Substitutions in a minibinder directed at an XRE family transcriptional regulator

The target is a transcriptional regulator of the XRE family.

Target sequence: MEKINNNLTSWDDHLDNKYGKQGTTTREKYEQEFEAFKIGVLIQEARKKQHLTQEQLAEKVGTTKNYISRIENNASDIRLSTLMRIISEGLGGHLKLSVDI

Starting minibinder sequence: MSYIKIIFHAMFFLYKAFPKMSNDKIRDIAIELVEEVIPEVIEELKEEGVDDEGIEAAIKARLRKELEKKVEELKEQ

Computed backbone of the complex, before any changes:
């Protein structure tokens, strides 16, 4: 097993080496894609908890099954209004946001 | 320690390697690896007085190694 002090930085070093340091264009795109990926996973898990198929969720929101499938795999470029409709009208949920500055 | 954050990191690692793999399969693989790694690291560090941040970093480092191995195994299938 690697040393504890190496472990404290190894994941951040991995990201820095592969995608660049915080604030660079490449790293910013990685972080944005990761956030979009997490949103898609959360929508999928919430849909499953409501016992809905992708087709059923799409019908509730007024969109297509293919659009729901795409968002659940990668929510890149989703409009905030669309995300709110999926969460509220489709899933019966509530979106809470926080911003760290 | 945030179990869900570690799972998200593992899932995204696999997604970047296999973007056509379904998220259901990615999640199942990620959960299996995380559930194997966490207790192993905790057992190894239990008596060393390592704080939660050190344990989390050790879990992430071990998980990265296991994820790299899993990716190579899957590519050979």
């Amino acid at each position: 097993m690697e040393k504890i002090n190496n472990n404290l930085t190894s994941w951040d070093d991995h990201l820095d080496n592969k995608y660049g340091k915080q604030g660079t264009t490449t790293r910013e795109k990685y972080e944005q894609e990761f956030e979009a990926f997490k949103i898609g996973v959360l929508i999928q898990e919430a849909r499953k908890k409501q016992h809905l198929t992708q087709e059923q969720l799409a019908e509730k929101v007024g969109t297509t099954k293919n659009y729901i499938s795409r968002i659940e795999n990668n929510a890149s470029d989703i409009r905030l209004s669309t995300l709110m409709r999926i969460i509220s009208e489709g899933l019966g949920g509530h979106l809470k946001l926080s911003v760290d500055i | 320690m945030s179990y869900i954050k570690i799972i998200f990191h593992a899932m995204f690692f696999l997604y970047k390697a296999f973007p056509k793999m379904s998220n259901d399969k990615i999640r199942d693989i990620a959960i299996e690896l995380v559930e194997e790694v966490i207790p192993e690291v905790i057992e190894e560090l239990k008596e060393e007085g390592v704080d939660d941040e050190g344990i989390e970093a050790a879990i992430k480092a071990r998980l990265r190694k296991e994820l790299e191995k899993k990716v190579e195994e899957l590519k050979e299938q």

All structures and outcomes described here come from computed predictions, not from measurements.

1. The first round makes E48→V + A57→G in the binder. E48, in a loop, grazes target I4, while A57 in helix 3 rests against target L8. Versus the starting design, the pair is predicted to bind about equally well, so the start remains the current lead. Neither new residue keeps a steady contact, although binder F13 now settles against target H14. The lost contacts may be minor, or the new one may offset them.

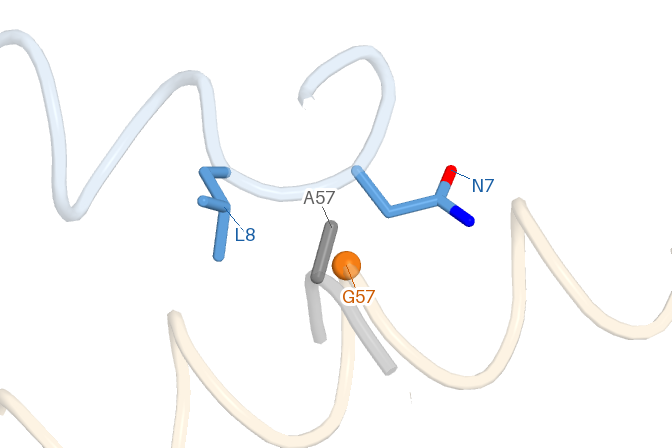
A57→G beside target N7 and L8, with the old side chain in gray, the new one in orange and target residues in blue. Throughout, dashed lines are the polar contacts of just the one model drawn; the text counts only contacts that most of the models share.

2. F13→S replaces a helix 1 ring that only brushes target W11 and H14. The predicted verdict is a loss, and F13 stays. Serine makes no steady contact, and binder K60 also loses its packing against target W11. The ring may therefore support the surrounding interface more than its light contact suggests.

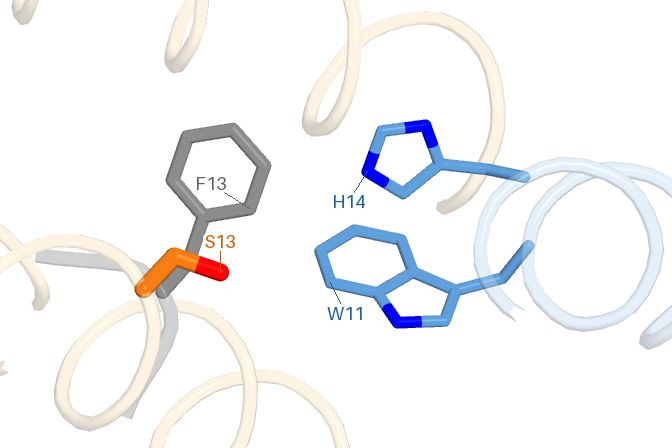
F13→S, shown with target W11 and H14.

3. M11→I alters a helix 1 residue lying against target F37 and V41. The prediction suggests poorer binding to the target, and methionine is retained. Isoleucine keeps F37 but loses V41, while binder N23 gains a contact with target N73 and binder D24 a hydrogen bond to target Q44. A shorter, branched side chain probably cannot span both hydrophobic partners as flexible methionine does.

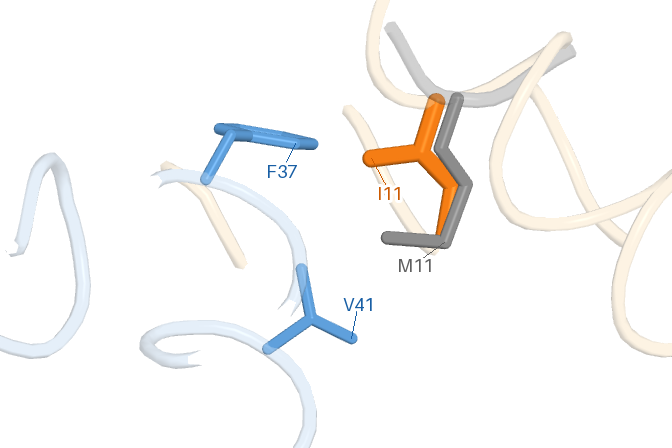
M11→I, shown with target F37 and V41.

4. A57→S adds a hydroxyl to the helix 3 alanine that touches target L8. Modelled binding, given this substitution, stays level, and the current lead is unchanged. Serine has no steady contact with the target. Glycine also gave up this contact without evident cost, so the packing of A57 appears to contribute little.

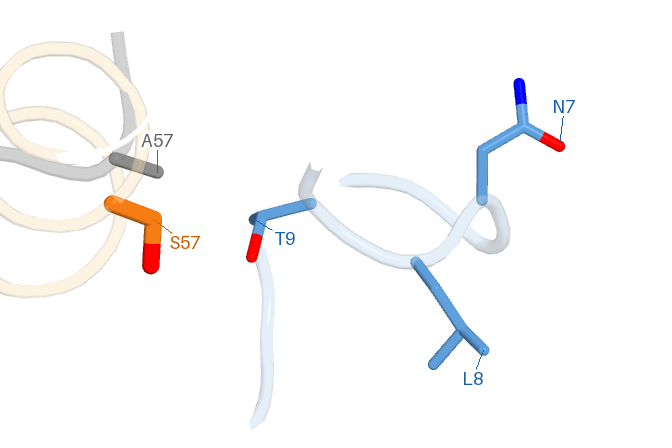
A57→S, shown with target N7, L8 and T9.

5. I4→E + A17→E places glutamates at two binder helix 1 positions, neither previously in steady contact with the target. Versus the current lead, the pair is predicted to bind better, and both are carried forward. E17 forms a salt bridge with target K18, E4 grazes target L42, and binder A61 comes to rest on target L8. The new charge pair is a plausible cause, but the two substitutions are not tested separately, so neither can take the credit.

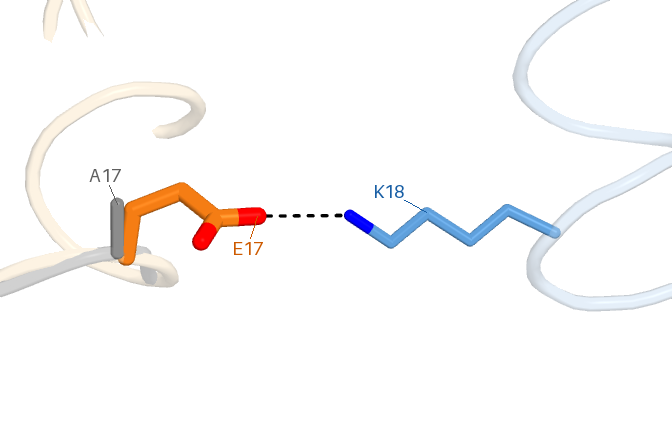
A17→E, shown with target K18.

6. H9→W enlarges a helix 1 residue that sits against target W11 and F34. The computed verdict is a loss, and the substitution is set aside. The new tryptophan touches W11 but not F34, and a contact between binder L67 and target W11 disappears. The double ring is probably too bulky to fit against both aromatic partners without disturbing its neighbours.

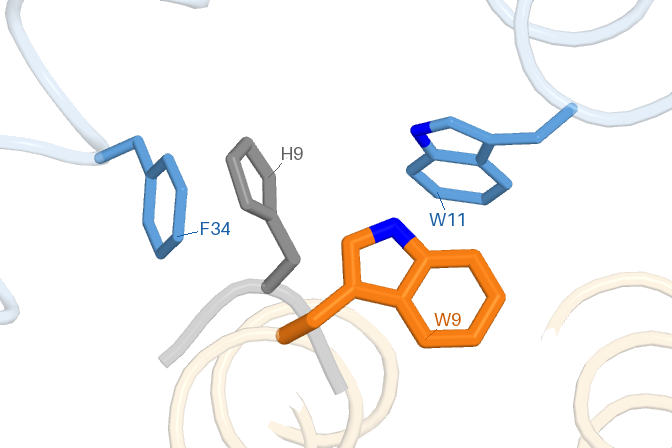
H9→W, shown with target W11 and F34.

7. E48→Q removes the charge from a binder loop residue that has no steady target contact in the current lead. The model suggests essentially unchanged binding, and E48 is kept. Glutamine does not engage the target either, as is consistent with a position outside the working interface.

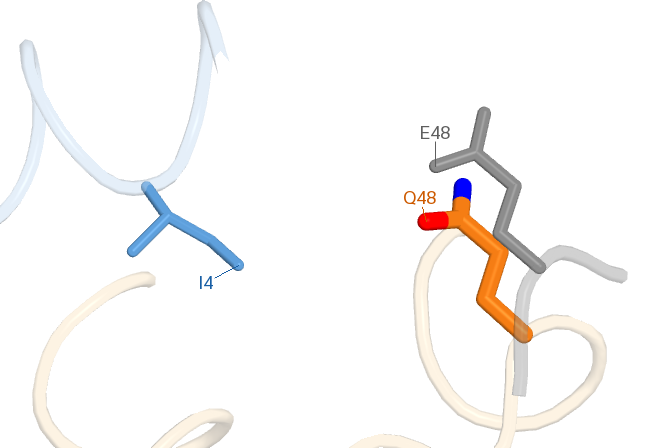
E48→Q, shown with target I4.

8. R62→Y puts an aromatic ring in helix 3, where the arginine makes no lasting contact with the target. Predicted binding stays level, and the substitution is not adopted. The tyrosine does reach target I4. That residue lies in a loop near the start of the target chain, where an added contact may be too peripheral to matter.

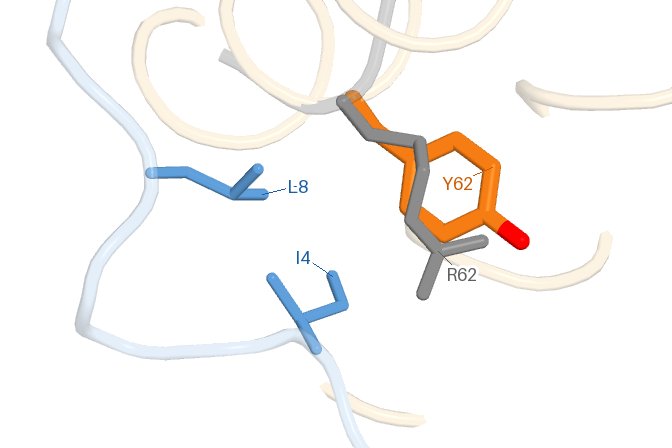
R62→Y, shown with target I4 and L8.

9. M11→K + E68→D changes the methionine that spans target F37 and V41, along with a helix 3 glutamate that skims target H14. Versus the current lead, the pair is predicted to bind worse and is discarded. K11 retains only F37, and D68 has no steady contact. Binder N23 gains a hydrogen bond to target N73, but binder R27 loses its salt bridge with target E45, and binder A61 leaves target L8. A charge on a hydrophobic patch is a likely liability, though E68→D may share the blame.

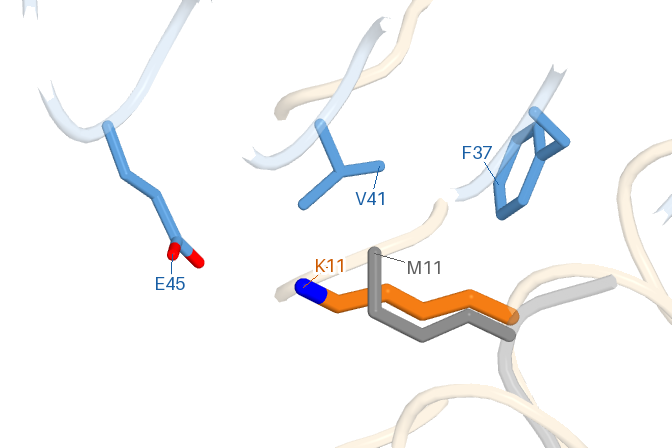
M11→K, shown with target F37, V41 and E45.

10. H9→E introduces an acid where histidine meets target W11 and F34. The predicted verdict is neutral, and the current lead stands. Glutamate maintains both contacts, although binder A61 slips off target L8. Its methylene groups may supply enough packing, which suggests that fit at this position matters more than having a ring.

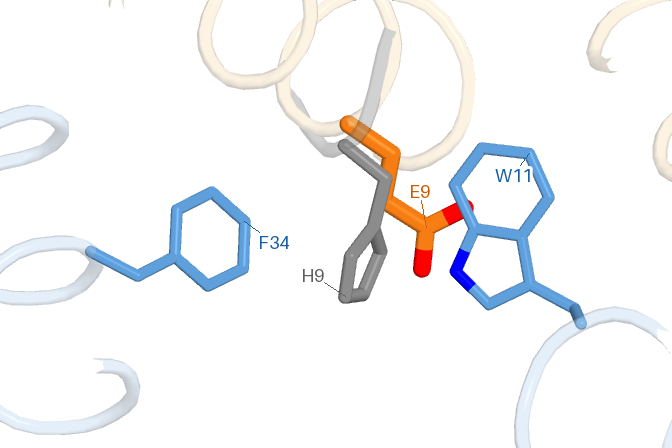
H9→E, shown with target W11 and F34.

11. F12→D replaces a helix 1 ring nestled among target Y30, E33, F34 and F37. The prediction suggests far poorer binding, and F12 is retained. The variant cannot be placed on the target with confidence, so its contacts are unknown. Aspartate presumably leaves an aromatic pocket unfilled while bringing a negative charge close to target E33.

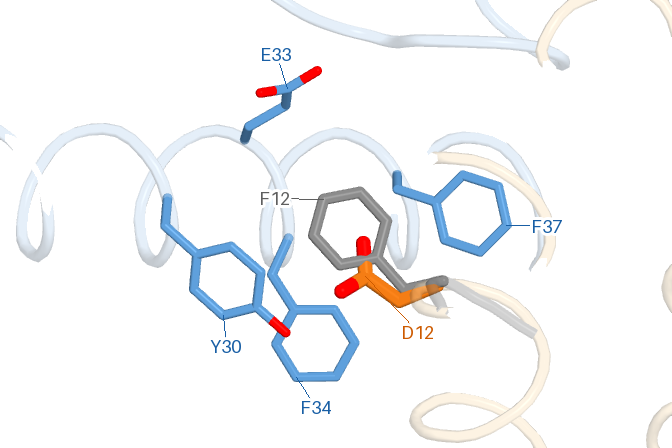
F12→D laid onto the earlier design's pose, with target Y30, E33, F34 and F37.

12. F13→H exchanges the phenylalanine, which in the current lead lies against target W11 and H14, for a smaller, more polar ring. Computed binding drops, and phenylalanine stays. Histidine holds no steady contact, binder A61 parts from target L8, and binder L67 parts from target W11, while binder N23 gains a hydrogen bond to target N73. Together with the serine result, this implies a need for a large nonpolar side chain here.

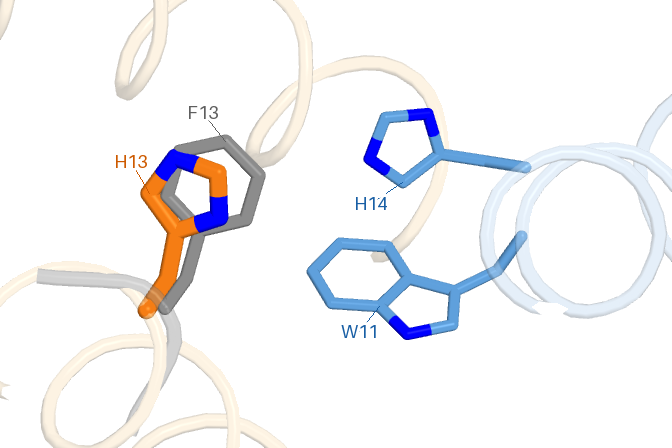
F13→H, shown with target W11 and H14.

13. L67→Y alters a helix 3 leucine that leans on target W11. Versus the current lead, the variant is predicted to bind far worse and is rejected. The binder shifts on the target, and the tyrosine finds no steady partner. Binder A61 and R64 lose their contacts with target L8 and W11, respectively. The larger, rigid side chain probably does not fit the space that leucine occupies and displaces helix 3.

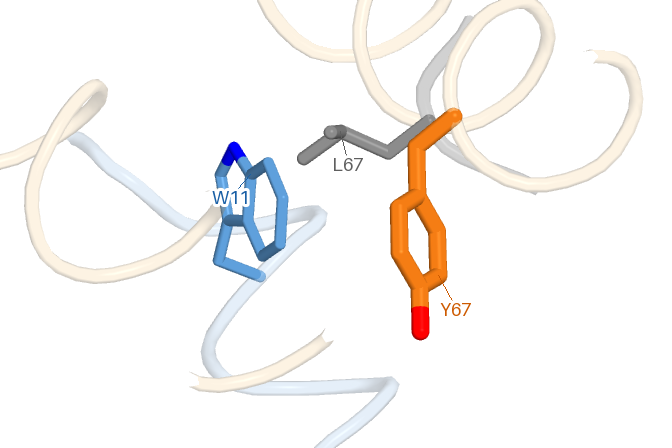
L67→Y, shown with target W11.

14. H9→L puts an aliphatic side chain in place of the histidine touching target W11 and F34. The predicted verdict is a gain, and L9 joins the current lead. Leucine has the same two partners, so the contacts alone do not explain the improvement. A fully nonpolar side chain of moderate size may suit these rings better than histidine or glutamate, while avoiding the bulk of tryptophan.

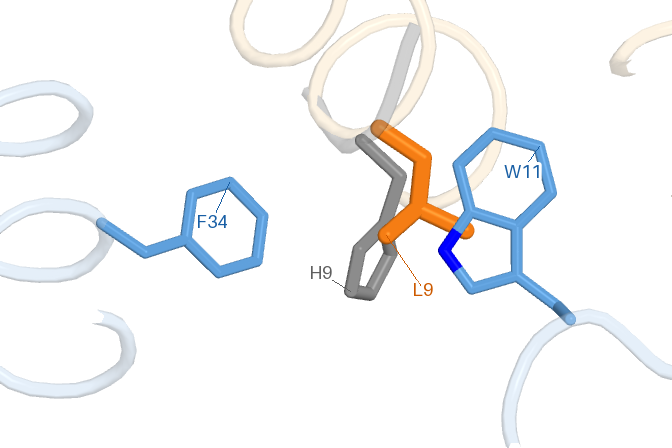
H9→L, shown with target W11 and F34.

15. K16→D reverses the charge of a helix 1 lysine that lies along target Y19 and forms a salt bridge with target E33. The model suggests poorer binding, and K16 is kept. Aspartate instead forms a salt bridge with target K18 and a hydrogen bond to target Y19. These apparently do not replace the lysine's packing and charge pair, perhaps because binder E17 already serves target K18.

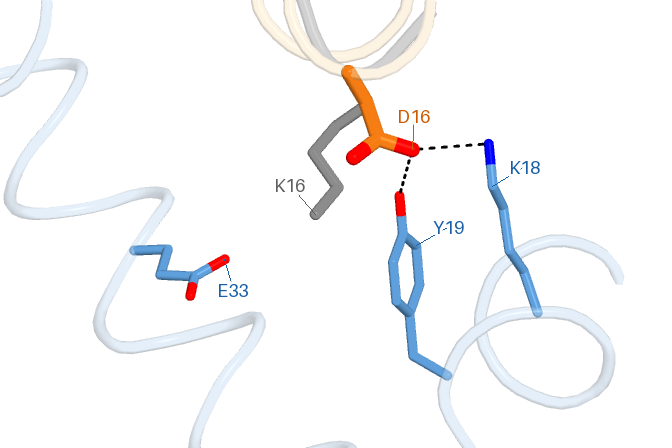
K16→D, shown with target K18, Y19 and E33.

16. L9→K + M11→E puts charges at two helix 1 positions, the first contacting target W11 and F34 and the second target F37 and V41. Predicted binding drops sharply, and neither substitution is kept. No reliable bound arrangement emerges. Burying two charges against a hydrophobic surface is probably costly, although their effects cannot be separated, and position 9 has tolerated glutamate on its own.

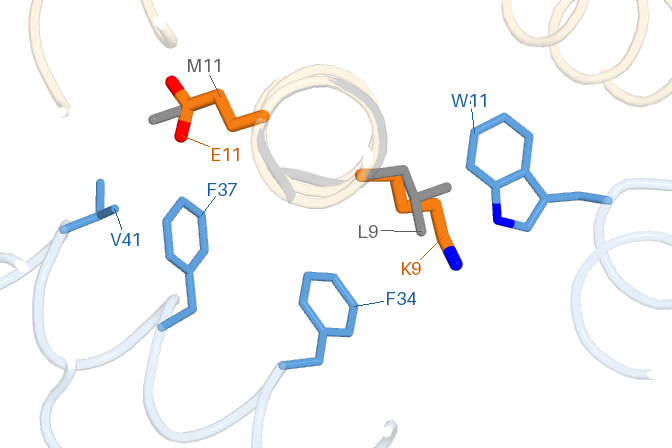
L9→K + M11→E laid onto the earlier design's pose, with target W11, F34, F37 and V41.

17. R64→L replaces a helix 3 arginine that lies against target W11 and H14. Versus the current lead, the variant is predicted to bind better, and it is carried forward. Leucine keeps both partners and adds target T9, while binder K65 gains a contact with target L8. The arginine seems to serve mainly as a packing surface, which leucine can provide more compactly and without a partly buried charge.

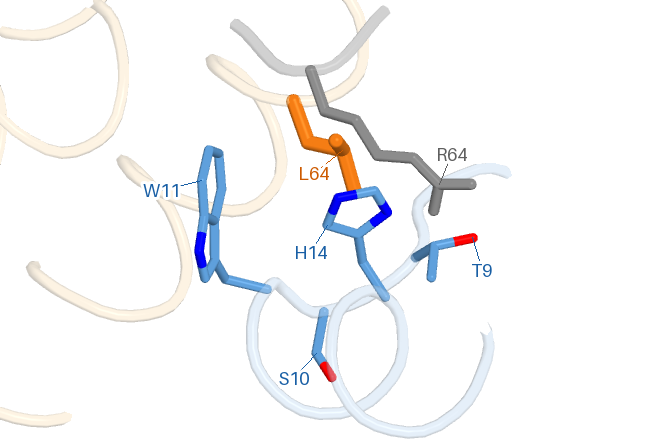
R64→L, shown with target T9, S10, W11 and H14.

18. F8→E changes a helix 1 ring that contacts target F34, K38, V41 and L42. The computed verdict is a large loss, and F8 stays. The model gives no dependable placement for this variant. Although glutamate could in principle pair with target K38, the site is largely hydrophobic and probably depends on the ring to cover it.

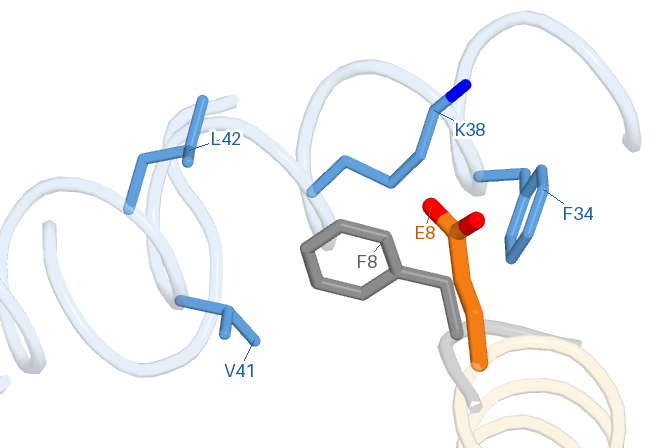
F8→E laid onto the earlier design's pose, with target F34, K38, V41 and L42.

The best design overall is the lead from round 17, which carries I4→E + H9→L + A17→E + R64→L. It is predicted to bind far better than the starting design, and its interface is modelled with confidence.

Final sequence: MSYEKIIFLAMFFLYKEFPKMSNDKIRDIAIELVEEVIPEVIEELKEEGVDDEGIEAAIKARLLKELEKKVEELKEQ

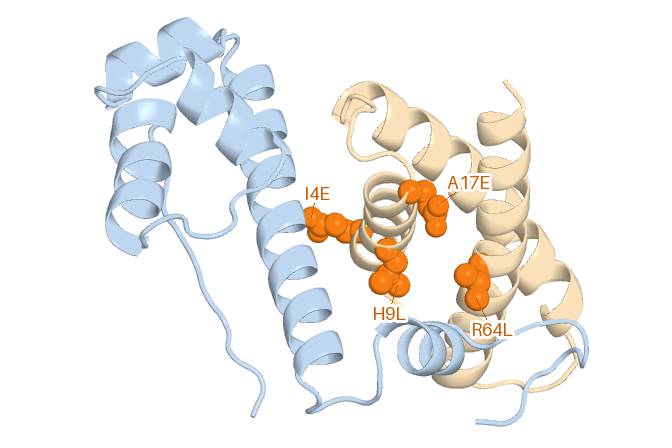
The whole final complex, with the target in pale blue, the binder in pale orange and the side chains that differ from the start as orange spheres.

The predictions favor a binder whose helix 1 presents a broad hydrophobic face to the target. Large nonpolar rings suit position 8, against target F34, K38, V41 and L42, position 12, against target Y30, E33, F34 and F37, and position 13, against target W11 and H14. Methionine at position 11 spans target F37 and V41, and leucine is the best residue tried at position 9, against target W11 and F34. From helix 3, leucines at positions 64 and 67 extend the nonpolar enclosure of target W11.

Around this core, the favored design places complementary charges. Binder K16 pairs with target E33, and binder E17, introduced together with E4, pairs with target K18. Binder D24 and R27 form modelled salt bridges with target K48 and E45, respectively, though neither is tested by substitution.

The predictions argue against acids at positions 8 and 12, smaller polar residues at 13, isoleucine and probably charged residues at 11, and charge reversal at 16. They also disfavor excess bulk beside target W11, as with tryptophan at 9 or tyrosine at 67. The substitutions tried at binder positions 48, 57 and 62 make little predicted difference, even when they add a contact, so a close nonpolar fit in the core appears to matter more than extra contacts at the edge.